Q: The target is an HPt domain-containing protein from Pedobacter.

Target sequence: MKEQPEFKLINLSYMQEISLGDLEYEKKVTTLFIEIIPENLVDLETYFELKSFENLKKTLHHMQSSISIMGLDDKLSKYMDFEAYENANEKEIKEKMDFITTICIQAIAEAKDYLKNLG

Starting minibinder sequence: SREELEELLERLIERLIELIENMLDDIAKIIETTKDPKQAAKKVRKMIGLFEWRVFDGIDQIRDTIEALQ

The predicted pose of the binder on its target:
Amino acid sequence: MKEQPEFKLINLSYMQEISLGDLEYEKKVTTLFIEIIPENLVDLETYFELKSFENLKKTLHHMQSSISIMGLDDKLSKYMDFEAYENANEKEIKEKMDFITTICIQAIAEAKDYLKNLG
Amino acid sequence: SREELEELLERLIERLIELIENMLDDIAKIIETTKDPKQAAKKVRKMIGLFEWRVFDGIDQIRDTIEALQ
């Protein structure tokens, strides 16, 4: 009886509910998460350095599908709230971005472990 | 140079086409393997969402390159 390891950050329940045992779907979605999120994190940092907060918010918006499918909503949703960024000063924005980055880096490591064990 | 921009434009278009083909291949696999139409729609909608950033980024880069050529 195969037991899926319980991850600290990612939650696979939603993806597995959608996939209904479609292993190729699970592999593809997880691979895309691992490829896409690092690019988004670089973009967040770049836009922060340029003080381009409109583009920073667009990047957060585009991350939603990746965050949702890997079950990270519970940990990140309040840090990705676009309206909270409208009234935040630069220090507050940086703190939110740093938290997102920290969680996502570890989540990528967990996703890689998951992908390696799919079989 | 104009020649460099034209080469960049060709590469950007080729990359966008390949990206869209990859997305469509993944969607086709979902349709082939998922018999319940409502479940297939859920899988497809999520798959499109995962590709969305790269598609819009590719379109933006092509538009910017076209503007630079004018």

A: Every structure and binding outcome here is a computed prediction, not a measurement.

Q: Does binding survive T to S at position 33 and K to I at position 46 of the binder?

A: Yes, and predicted binding improves greatly, so this mutant becomes the parent. K46 hydrogen-bonds to the target's S68 and touches its I69, whereas I46 nestles against target Y14, I18 and I69. Binder K42 also gains contact with target I18. S33 keeps the hydrogen bond to target D22. Matching isoleucine to a hydrophobic patch probably helps, though the edits are not tested separately.

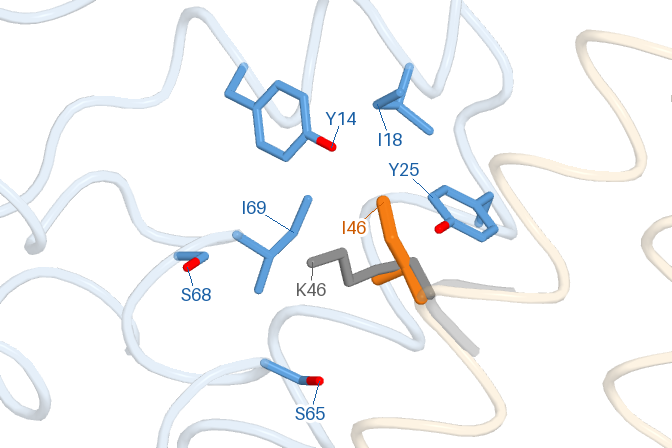
K to I at position 46, with the old side chain gray, the new one orange, and target residues including Y14, I18 and I69 blue. Only one of the repeated predictions is pictured each time, with dashes for its possible hydrogen bonds; a bond that most other predictions lack is treated as absent in the text.

Q: Would a mutant with F to L at position 51 be preferred over the parent?

A: No, neither is predicted to bind better, and the parent stays. Both side chains rest on the target's L32, so leucine seems an adequate hydrophobic substitute, although some packing by binder D26 and W53 is lost.

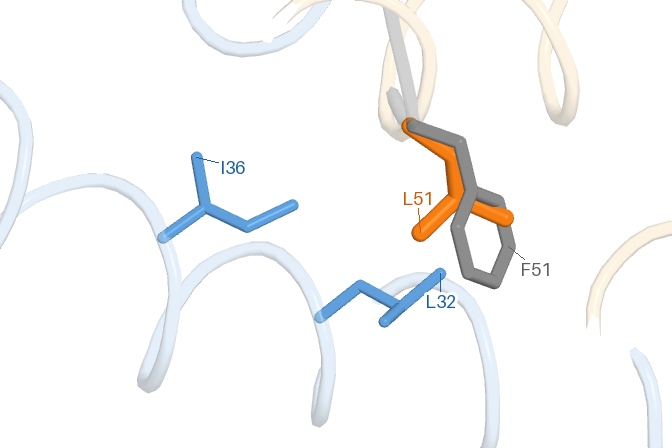
F to L at position 51, with target L32 and I36.

Q: True or false: L to A at position 50 weakens binding.

A: True, predicted binding is far weaker. L50 fits among the target's V29, L32, S65 and S66, while alanine reaches only L32. A methyl group is probably too small for this site, and L50 stays.

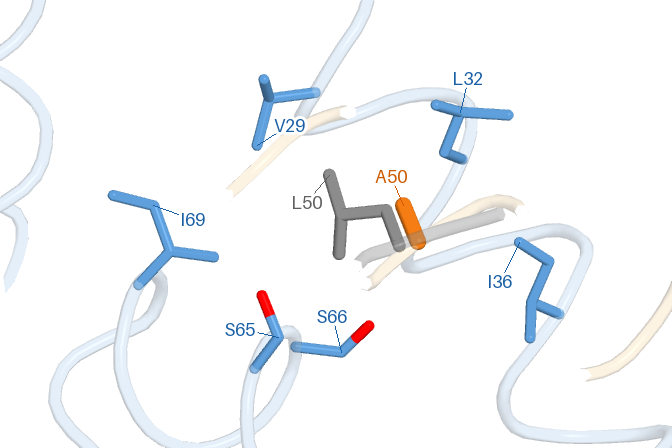
L to A at position 50, with target V29, L32, S65 and S66.

Q: Does L to S at position 50, with F to Y at position 56, improve binding?

A: No, it makes modelled binding much worse. S50 keeps the target's L32 but loses V29, S65 and S66, while either ring at 56 lies against target H62. The alanine result points to the small, polar serine as the likely cause. Neither edit is kept.

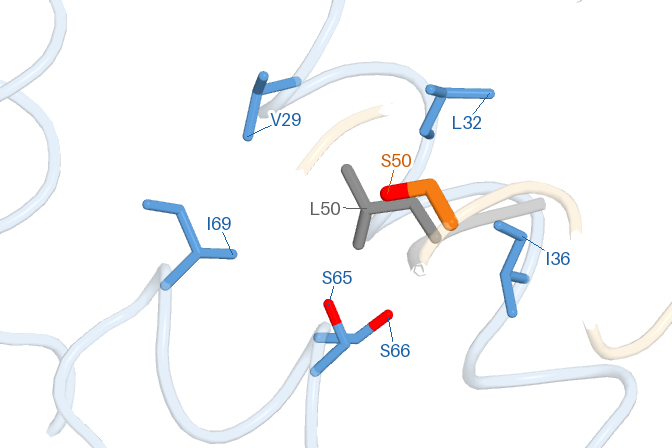
L to S at position 50, with target V29, L32, S65 and S66.

Q: Is F to W at position 56 enhancing, neutral or detrimental for affinity?

A: Neutral in the prediction, so F56 stays. Tryptophan leans on the target's H62 just as phenylalanine does, and its larger ring finds no new partner.

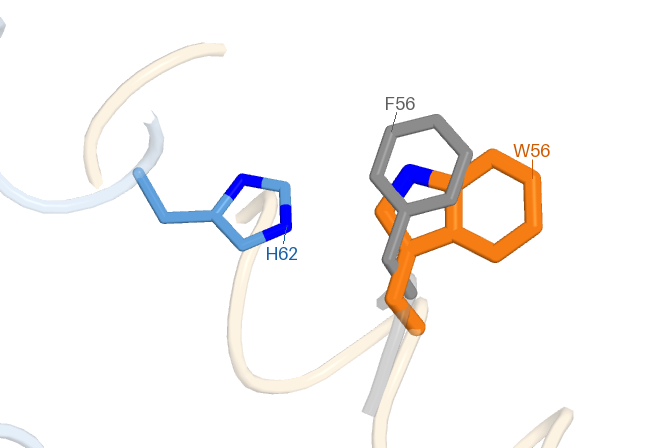
F to W at position 56, with target H62.

Q: Does binding survive D to R at position 26 intact?

A: No, it is predicted to weaken sharply, and D26 stays. From the binder's first helix, D26 forms a salt bridge with the target's K28. Arginine would put a positive charge beside that lysine, so repulsion is plausible, but the mutant cannot be placed reliably on the target and its contacts are unknown.

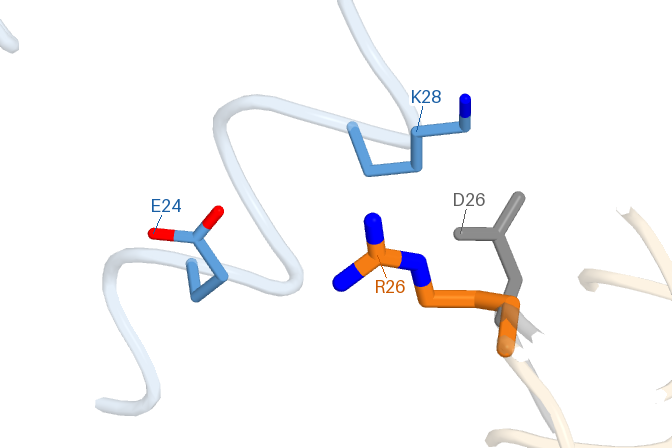
D to R at position 26, overlaid on the parent's pose, with target E24 and K28.

Q: Would E to D at position 52 be preferred over the parent?

A: No, the parent is expected to bind better and is retained. E52 lies against the target's H62, while the shorter D52 hydrogen-bonds to it. The charge is unchanged, and these contacts do not explain the decline.

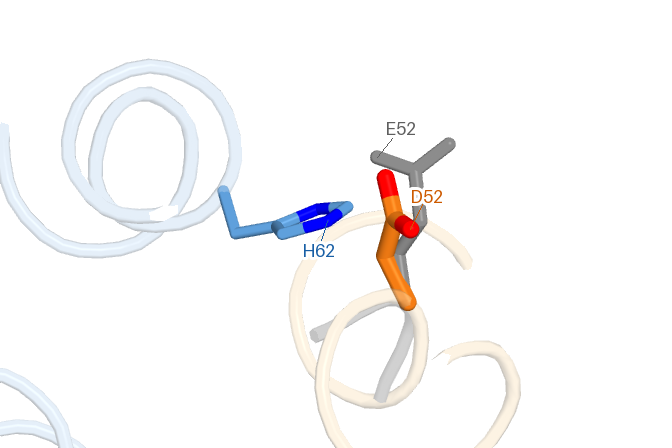
E to D at position 52, with target H62.

Q: True or false: combining L to V at position 19, S to T at position 33 and F to Y at position 51 weakens binding.

A: False, predicted binding strengthens, and this mutant is the new parent. Neither residue at 19 has a stable target contact, T33 keeps the hydrogen bond to target D22, and Y51 still rests on target L32. Binder E52 gains a hydrogen bond to target H62, but no single edit can take the credit.

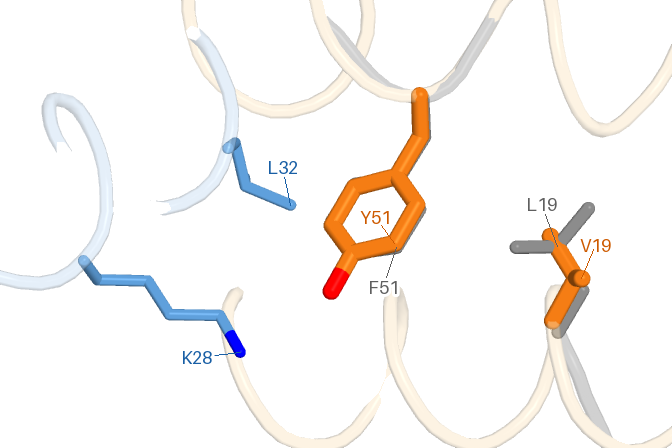
F to Y at position 51 and L to V at position 19, with target K28 and L32.

Q: Does I to S at position 46 improve binding?

A: No, computed binding gets worse, so I46 stays. Isoleucine covers the target's Y14, I18 and I69, whereas serine only grazes I18, Y25 and I69. Hydrogen bonds from binder K43 to target Y25 and binder E52 to target H62 also disappear. The patch appears to need a nonpolar partner.

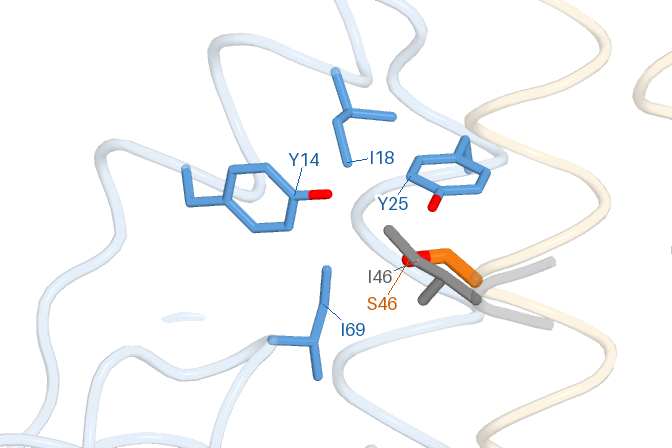
I to S at position 46, with target Y14, I18, Y25 and I69.

Q: Classify P to K at position 37, I to V at position 46 and Q to N at position 61 together: enhancing, neutral or detrimental?

A: Neutral, as modelled, and the parent is unchanged. Positions 37 and 61 have no lasting hold on the target before or after. V46 keeps target I69 while losing Y14 and I18, which suggests a smaller hydrophobic residue can suffice.

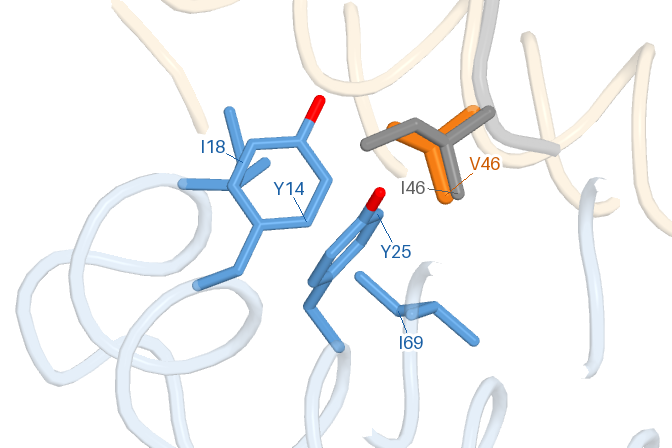
I to V at position 46, with target Y14, I18 and I69.

Q: Does binding survive E to G at position 52 plus W to F at position 53?

A: Yes, it is predicted to remain about the same, and the parent stays. G52 loses the hydrogen bond to the target's H62 and only brushes it. F53 retains tryptophan's contacts with target E39, N40, D43 and H62 and adds I36, but cannot hydrogen-bond to D43. Gains and losses may offset each other.

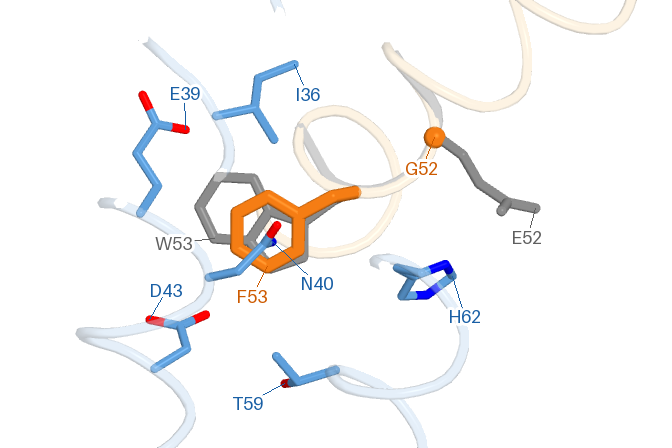
W to F at position 53 and E to G at position 52, with target I36, D43 and H62.

Q: Would W to Y at position 53 be preferred over the parent?

A: Yes, it is predicted to bind better and becomes the parent. Like tryptophan, Y53 lies against the target's E39, N40, D43 and H62 and hydrogen-bonds to D43, but it also reaches I36. Adding that hydrophobic contact while keeping a hydrogen-bond donor probably explains the gain.

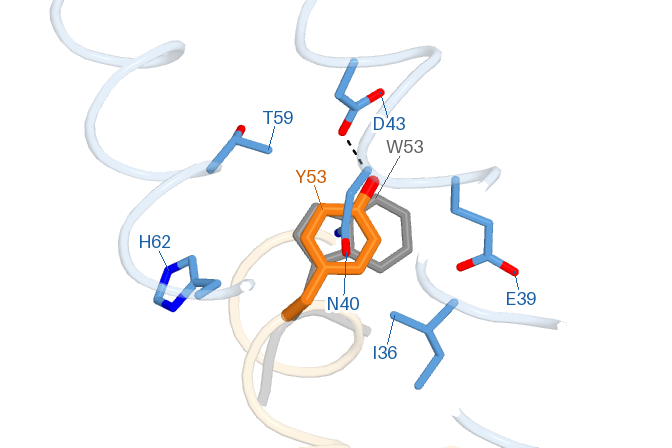
W to Y at position 53, with target I36, E39, N40, D43 and H62.

Q: True or false: L to Y at position 50, R to S at position 54 and F to Y at position 56 together weaken binding.

A: True, by a wide predicted margin, and none is kept. Y50 loses the target's S65, adds F33, I36 and I69, and hydrogen-bonds to the V29 backbone. S54 gives up arginine's salt bridges to target E35 and E39, while Y56 stays on target H62. Lost charge pairing, an oversized residue at 50, or both could be responsible.

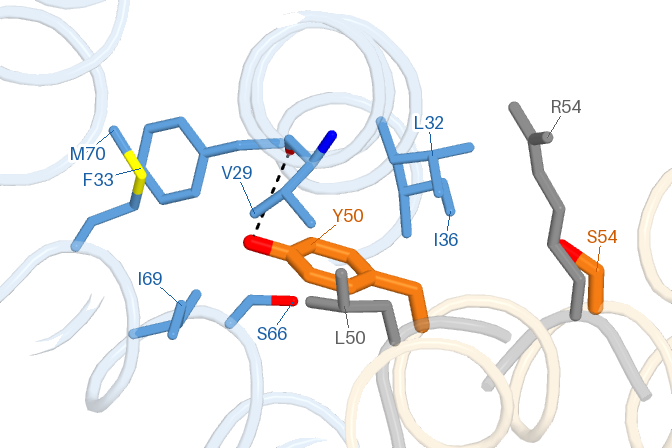
L to Y at position 50 and R to S at position 54, with target V29, L32, F33, I36 and I69.

Q: Does I to V at position 46, with L to V at position 50, improve binding?

A: No, the predicted effect is roughly neutral, so the parent stands. V46 keeps target I69 but loses Y14, and V50 retains only target L32. Alanine and serine at 50 keep that same contact, so contacts alone do not explain the difference. Valine's branched hydrocarbon may fill enough of the space.

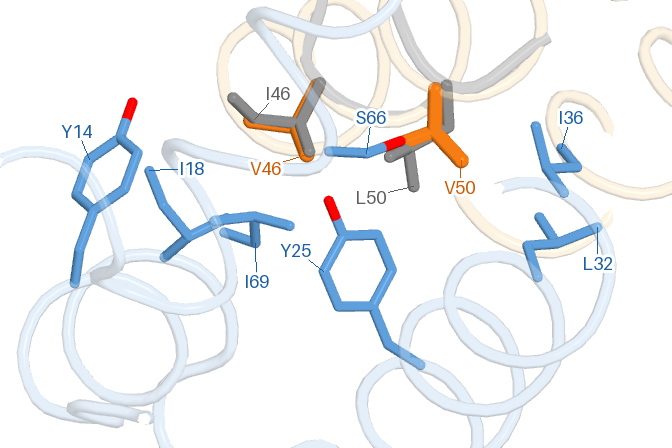
L to V at position 50 and I to V at position 46, with target Y14, L32 and I69.

Q: Are Y to T at position 53, D to Q at position 60 and R to E at position 63 jointly enhancing, neutral or detrimental?

A: Neutral by prediction, and none is carried forward. T53 loses most of the ring's contacts but touches the target's I36 and hydrogen-bonds to its N40. Q60 forfeits a salt bridge to target K58, while replacing R63 removes a positive charge near that same lysine. These effects may cancel.

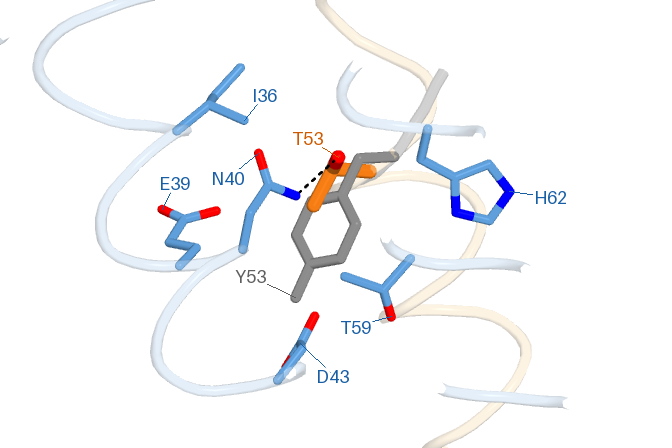
Y to T at position 53, with target I36, N40, D43 and H62.

Q: Does binding survive L to P at position 50, E to Q at position 52 and R to E at position 54 intact?

A: No, modelled binding falls steeply, and the parent stays. P50 touches only the target's L32 and I36, and proline may distort the binder's second helix. Q52 loses target H62, and E54 trades the salt bridges for a negative charge near target E39. The individual contributions cannot be separated.

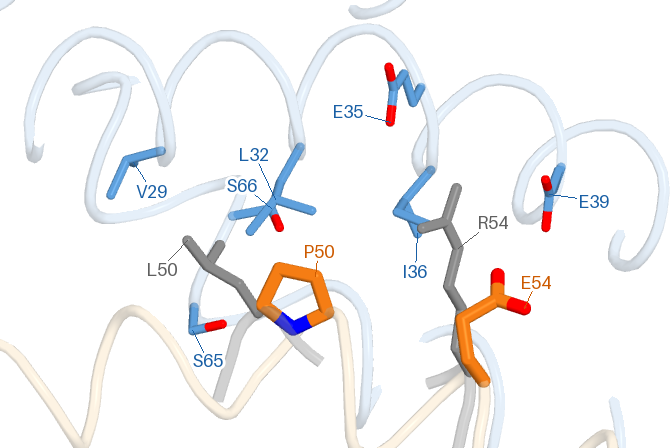
L to P at position 50 and R to E at position 54, with target L32, E35, I36 and E39.

Q: Which design ranks best overall?

A: The current parent, which is predicted to bind far better than the start. It carries L to V at position 19, K to I at position 46, F to Y at position 51 and W to Y at position 53, with threonine back at 33.

Its sequence: SREELEELLERLIERLIEVIENMLDDIAKIIETTKDPKQAAKKVRIMIGLYEYRVFDGIDQIRDTIEALQ

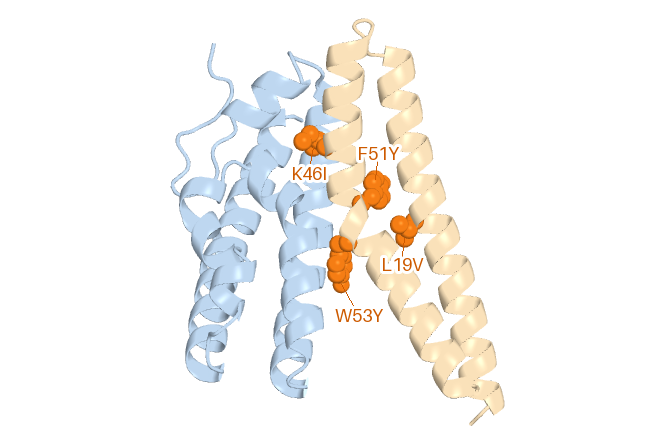
The final complex, with the target pale blue, the binder pale orange, and side chains that differ from the start as orange spheres.

Q: What does this target want from a binder?

A: The predictions favor branched hydrophobic side chains on the binder's second helix: isoleucine at 46 against target Y14 and I69, and leucine at 50 against target V29 and L32, with valine tolerated at both. At 53 they favor tyrosine, which reaches target I36 while hydrogen-bonding to target D43. Positions 51 and 56 appear more permissive among sizeable hydrophobic or aromatic residues.

Around these, the favored designs pair opposite charges: binder D26 with target K28, binder K43 with target D22, and binder R54 with target E35 and E39. The predictions argue against arginine at 26, serine and probably lysine at 46, alanine at 50 and aspartate at 52. Serine, tyrosine or proline at 50 and replacing R54 also look unfavorable, though that evidence comes only from combined edits.